The site considered here, on a TfoX N-terminal domain-containing protein from Comamonadaceae, posed a mixed chemical problem. Its strands and loops presented aromatic and aliphatic side chains alongside arginines and lysine, so a binder had to cover nonpolar surface while accommodating charges and backbone polar groups. A 66-residue helical minibinder was varied against it, one mutation at a time. All structures and binding outcomes described here were computed, and none was measured.

Target sequence: MSEASSQFVDFIVDRLSAIPRIARTRFFGGTGLSADATQFAMIMGSTVYFVVDKDTRPKYEELGSKCFAYDTKARRVQVRKYFEVPIEIIEDHEALAALARESVLVAQSLKKKPAGKRA

Starting binder: NPLSFPEALEALLNKYFEKLIDEDSSDEIYDKAFDSFAEISSNAKSLEEAEKTAEKFVKELRELAQ

Here is the predicted structure of the unmutated complex.
């Protein structure tokens, strides 16, 4: 049986229509969302996370968002590159589109070597 | 094949990520591992390519953790 998260992923991708040609990948028990082969978001359970950098992170913190974190045998790991998108934003088409576009740009800028450089 | 390519790729990368988790490494190393494996997930065209790249990343990250 598909988990509720697969239906949720479909819903989120539908709401991210401002981002063309979103690709989905399986990613550590969740779903990675990529634009132009660059992952800008991920969905873990019922929580959506967007990529942030030092300049965009404070906006998420003001919304009360936390970074993605998980437990290992040794300790809790925080992934400060990925911050929760609040449900209030997910329900606001314009706000969601703005944050999604920003997240794509941030993800692209954090990728210091374009794919073509390796060719 | 009972697993789709995305499912098989995820299982492969989890295997390599779990190797790092069993080590006493900093948050920075795990963050770099997360980014590296996300790149493989988005770009790898075969399991063989993914595995070789994952082995290289794990080795490099362990060396940084020293």
């Amino acid at each position: 049986m598909s988990e509720a998260s697969s239906q949720f992923v479909d819903f989120i991708v539908d709401r991210l229509s401002a981002i063309p040609r979103i690709a989905r990948t399986r990613f550590f028990g969740g779903t990675g969302l990529s634009a132009d082969a660059t992952q800008f978001a991920m969905i873990m359970g019922s929580t959506v996370y967007f990529v942030v950098d030092k300049d965009t992170r404070p906006k998420y913190e003001e919304l009360g968002s936390k970074c993605f974190a998980y437990d290992t045998k040794a300790r809790r790991v925080q992934v400060r590159k990925y911050f929760e998108v609040p449900i209030e934003i997910i329900e606001d088409h314009e706000a969601l589109a703005a944050l999604a576009r920003e997240s794509v740009l941030v993800a692209q800028s954090l990728k210091k070597k374009p794919a073509g450089k390796r060719a | 094949n009972p697993l789709s390519f995305p499912e098989a790729l995820e299982a492969l990368l989890n295997k390599y990520f779990e190797k790092l988790i069993d080590e006493d490494s900093s948050d920075e190393i795990y963050d770099k591992a997360f980014d590296s494996f996300a790149e493989i997930s988005s770009n790898a065209k075969s399991l063989e390519e993914a595995e070789k790249t994952a082995e290289k990343f794990v080795k490099e990250l362990r060396e940084l953790a020293q």

Initially, binder helix 1 lay against target R26, F28 and Y70, while helix 2 covered a nonpolar patch around target F27 and reached target K81. Each variant was compared with the parent sequence, meaning the best design up to that point. Mutations always refer to the binder.

## Variant 1: F34W

The model indicated that F34W weakened the interface. On helix 2, F34 had nestled among target F27, F28, M42, F68, V79 and Y82, whereas the tryptophan variant could not be placed reliably. The larger indole may not have fitted this enclosed position, and F34 was retained.

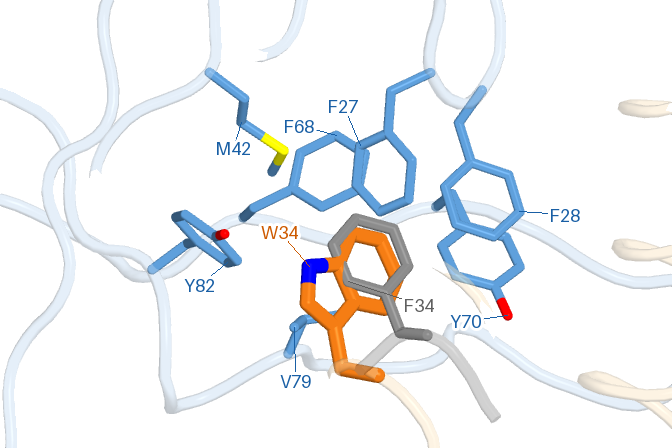
F34W among target F27, F28, M42, F68, V79 and Y82, with the old side chain gray, the new one orange and target residues blue. Throughout, dashed lines are the polar contacts of just the one model drawn; a bond that most other predictions lack is treated as absent in the text.

## Variant 2: F17E

The F17E variant was expected to bind more weakly than the parent sequence and was dropped. F17, on helix 1, had rested against target F28 and Y70. No dependable complex emerged with glutamate, plausibly because a carboxylate was costly to bury against aromatic rings.

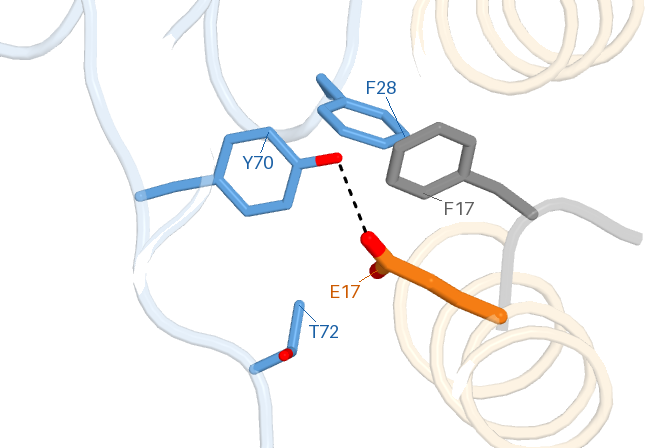
F17E beside target F28, Y70 and T72.

## Variant 3: D24V

The D24V variant gained substantially in predicted affinity and became the parent sequence. Loop residue D24 had no persistent target contact, and valine only grazed target R75. Elsewhere, binder E7 met target R26, binder F17 met target V77, and the binder's I21 backbone hydrogen-bonded to target R75. Binder I21 left target T72, while binder S25 and D27 lost their polar links to target R75. The benefit may therefore have come from resettling the loop and adjacent helices.

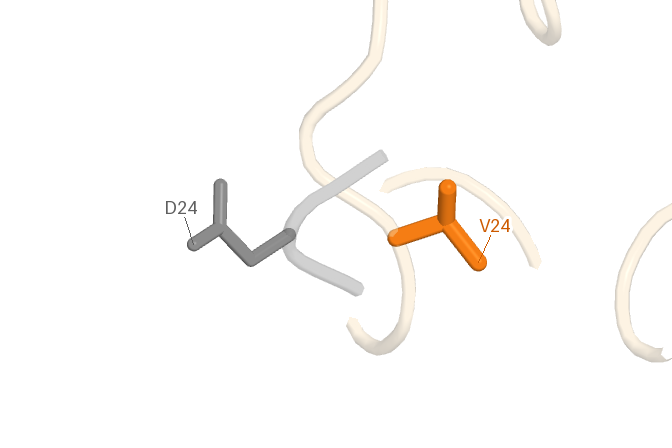
D24V, with the old binder superposed on the new pose.

## Variant 4: K32V

In the model, K32V greatly weakened the interface, so it was discarded. K32, on helix 2, had made no lasting target contact, yet the variant lacked a reliable binding mode. The contacts did not explain this.

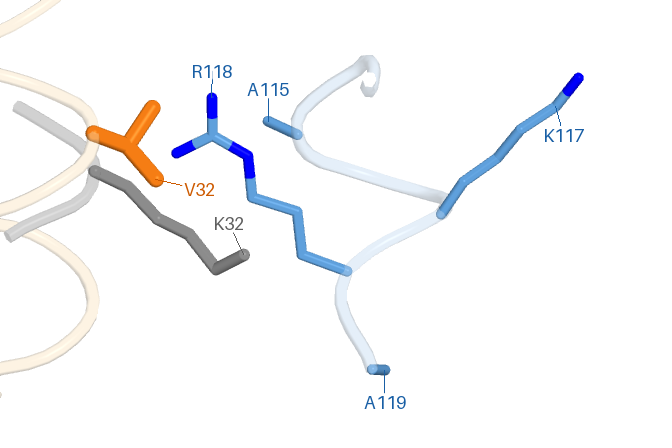
K32V with target A115, K117, R118 and A119.

## Variant 5: E60Q

Much weaker binding than the parent sequence was predicted for E60Q, which was not kept. E60, on helix 3, had merely brushed target A115, and the glutamine variant could not be positioned with confidence. So marginal a contact did not account for the loss.

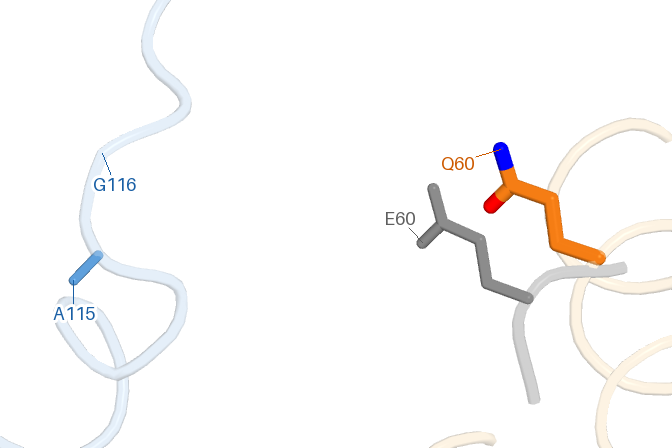
E60Q near target A115 and G116.

## Variant 6: F37Y

The F37Y variant gained markedly in computed affinity and was carried forward with D24V. On helix 2, F37 had touched target F28. Tyrosine kept that contact, reached target F27 and hydrogen-bonded to the target F28 backbone, suggesting that its hydroxyl anchored a ring already suited to the patch. Binder E18 and I21 also closed onto target F28, and the binder's D22 backbone bonded to target R75, although binder E10 lost its bond to the target F28 backbone.

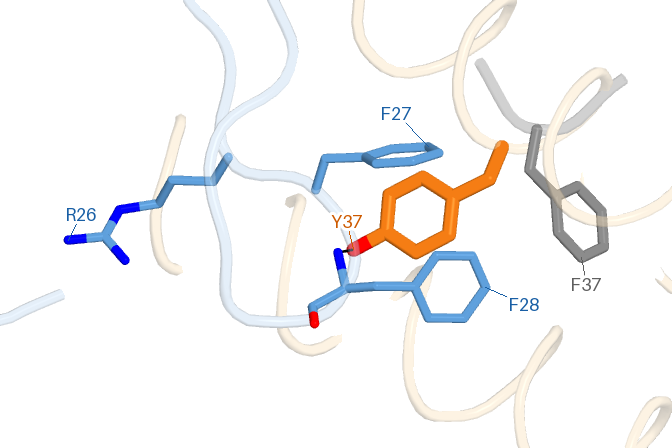
F37Y beside target R26, F27 and F28.

## Variant 7: E18M

According to the model, E18M left the interface about as strong, and E18 stayed. Both side chains leaned from helix 1 onto target F28, so glutamate's methylene groups apparently served as well as methionine.

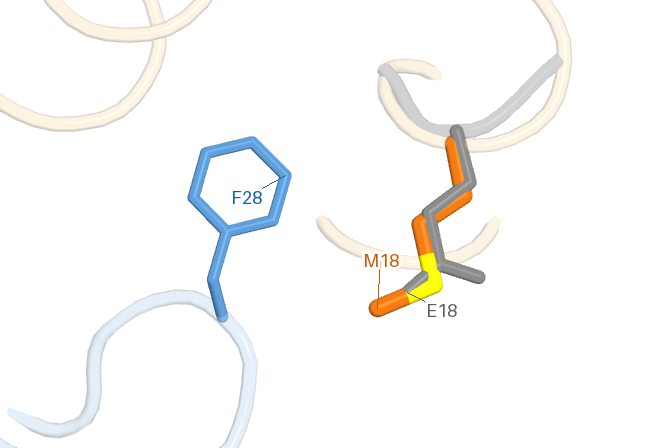
E18M next to target F28.

## Variant 8: D22L

The D22L variant was expected to bind on par with the parent sequence and was not adopted. This helix 1 position kept its backbone hydrogen bond to target R75, a bond that does not involve the binder's side chain. Leucine added contact with target T72, without evident benefit.

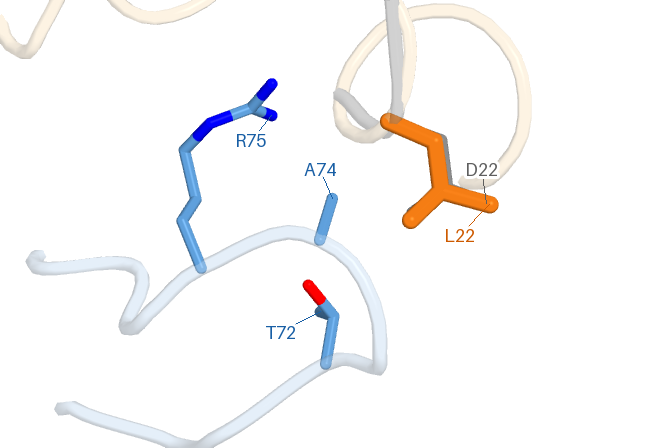
D22L with target T72, A74 and R75.

## Variant 9: D31T

The D31T variant lost much of its predicted affinity and was rejected. From helix 2, D31 had lain against target R80 and K81 and hydrogen-bonded to their backbone. Threonine instead touched target V79, and helix 1 lost contacts with target R26, F28 and G29. A carboxylate readily accepts bonds from neighboring backbone amides, a role that threonine's hydroxyl probably could not fill.

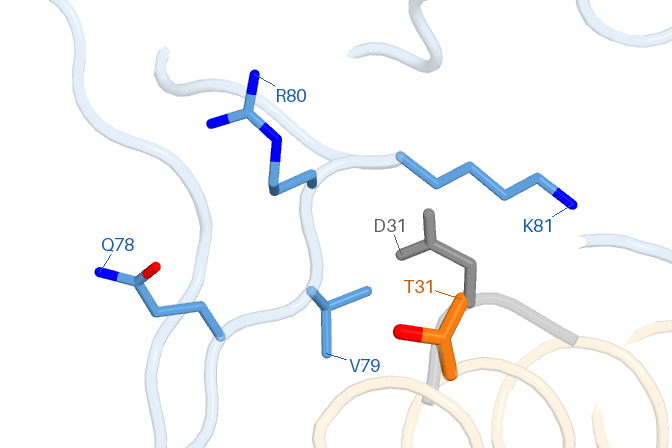
D31T beside target Q78, V79, R80 and K81.

## Variant 10: D27E

The model found the interface essentially unchanged in strength by D27E, so D27 remained. The longer helix 2 side chain kept its contact with target R80 and added a salt bridge, while binder S42 lost a hydrogen bond to target S34. Competition from water may have limited the new ion pair's value.

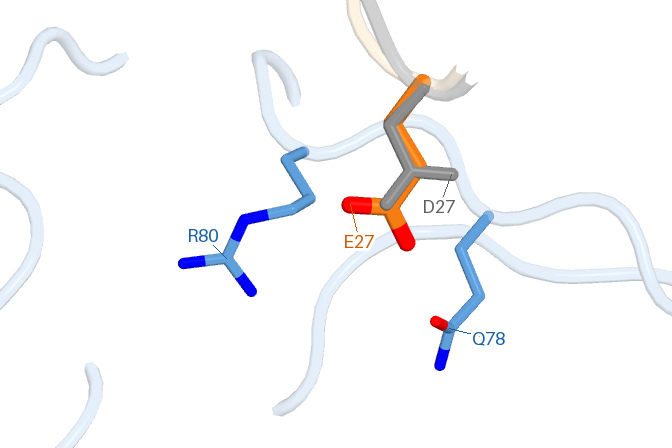
D27E with target Q78 and R80.

## Variant 11: Y37L

The Y37L variant was predicted to bind far more weakly than the parent sequence and was set aside. Leucine only skimmed target F27, giving up tyrosine's packing and hydrogen bond with target F28. Binder E18 and I21 also withdrew from that residue. Hydrophobicity alone seemed insufficient here.

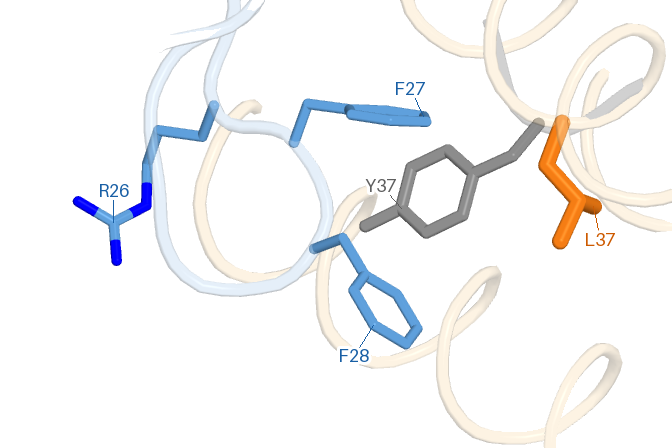
Y37L near target R26, F27 and F28.

## Variant 12: S42I

The S42I variant gained modelled affinity, and the mutation joined D24V and F37Y in the parent sequence. On helix 2, serine had hydrogen-bonded to target S34, whereas isoleucine packed against target S34, A37 and Q39. Covering more surface probably outweighed the lost bond.

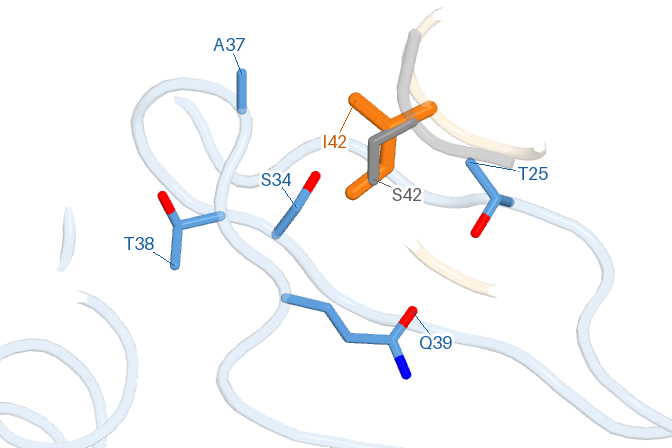
S42I among target T25, S34, A37, T38 and Q39.

## Variant 13: Y37K

The model indicated that Y37K severely weakened the interface, and tyrosine was retained. Lysine still lay against target F28 but lost the backbone hydrogen bond and the contact with target F27, while binder E7 lost its salt bridge to target R26. As with leucine, the missing ring and hydroxyl offered a likely explanation.

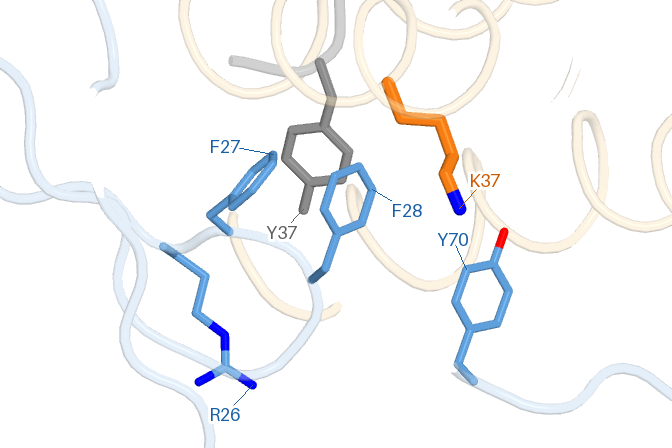
Y37K with target R26, F27, F28 and Y70.

## Variant 14: K32R

Binding far below that of the parent sequence was expected for K32R, which was discarded. Lysine again had no stable target partner, and arginine yielded no trustworthy complex. Preserving positive charge was apparently not enough, but the contacts gave no reason why.

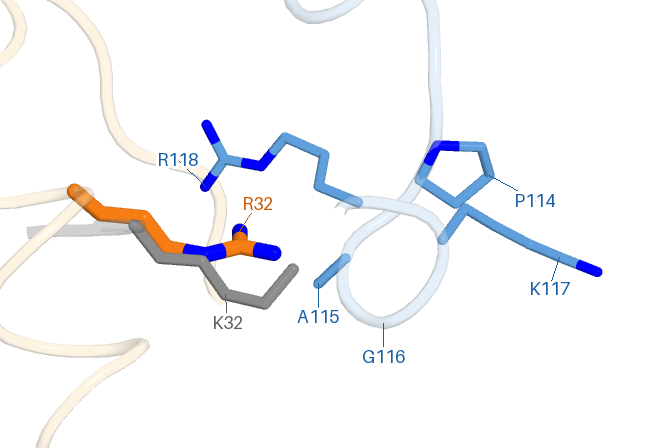
K32R near target P114 through R118.

## Variant 15: I21E

The I21E variant suffered a large loss of predicted affinity and was dropped. I21, on helix 1, had contacted target F28 and V77, with its backbone bonded to target R75. The glutamate variant had no well-defined placement, perhaps because it put a charge between nonpolar partners.

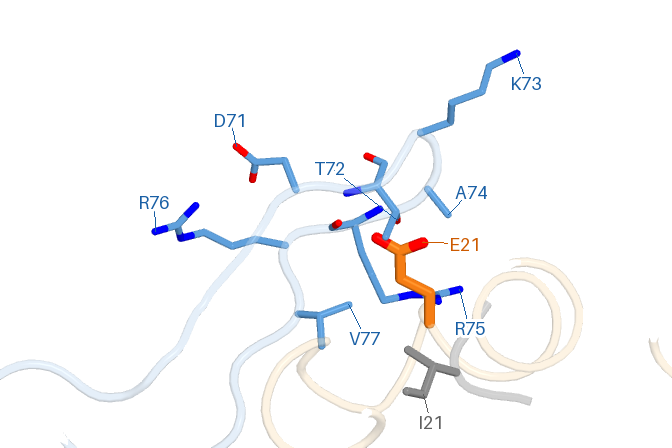
I21E superposed on the earlier design's pose, with target D71 through V77.

## Variant 16: V24T

In the model, V24T left the interface intact, and valine stayed. Both residues hydrogen-bonded to target R75 through their backbone. Their shared branched shape, or simply the absence of aspartate's charge, may have mattered more than hydrophobicity.

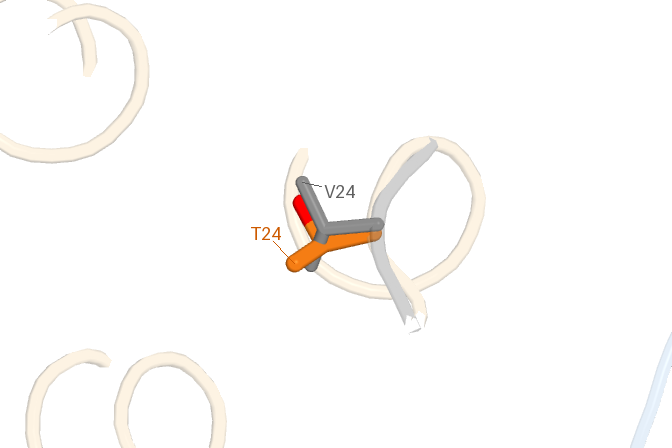
V24T in the binder loop.

## Variant 17: S25D

The S25D variant was expected to bind about as well as the parent sequence and was not carried forward. Aspartate preserved this loop position's contact with target R75 and added a salt bridge, whose benefit may have been offset by the cost of shedding water.

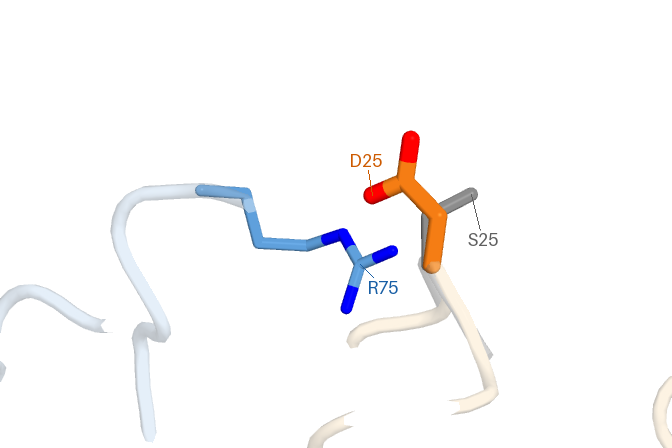
S25D beside target R75.

## Variant 18: D35Q

The D35Q variant kept roughly the same predicted affinity, and D35 remained. On helix 2, glutamine replaced the salt bridge to target K81 with hydrogen bonds to that lysine and the target L110 backbone. The exchange appeared to be about even.

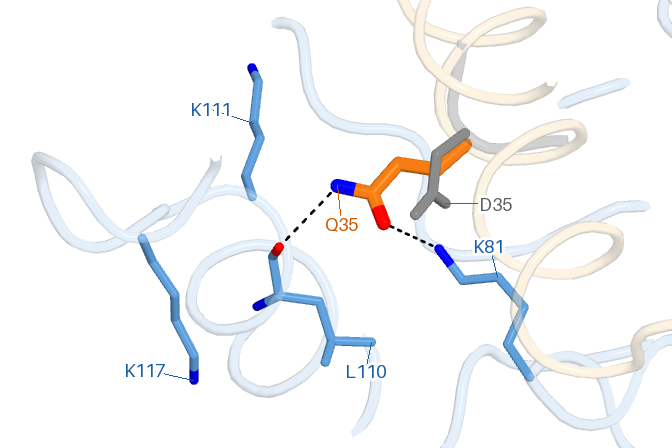
D35Q with target K81, L110, K111 and K117.

## Final design and site preferences

The best design combined D24V, F37Y and S42I. It was predicted to bind far better than the starting binder, with a confidently modelled interface.

Final binder: NPLSFPEALEALLNKYFEKLIDEVSSDEIYDKAFDSYAEISINAKSLEEAEKTAEKFVKELRELAQ

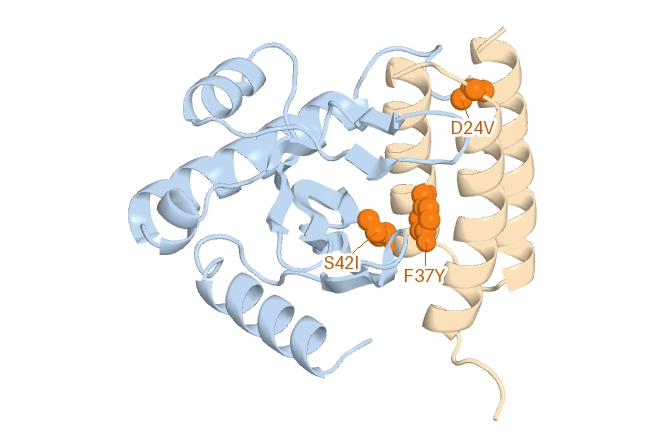
The final complex, with the target pale blue, the binder pale orange and side chains differing from the start as orange spheres.

The predictions favored a nonpolar center over target F27 and F28, supplied by binder F17, I21, F34 and Y37. Phenylalanine suited position 34, while position 37 did best with tyrosine, which combined ring packing with a hydrogen bond to the target backbone. Around this center, they favored aspartate at binder position 31 against the backbone of target R80 and K81, isoleucine at 42, and valine or threonine at 24.

Binder positions 18, 22, 25, 27 and 35 tolerated the mutations tried, and added salt bridges brought no clear predicted gain. The predictions argued against acidic residues at binder positions 17 and 21, tryptophan at 34, threonine at 31, and leucine or lysine at 37. They also favored preserving binder K32 and E60, although the contacts did not reveal why.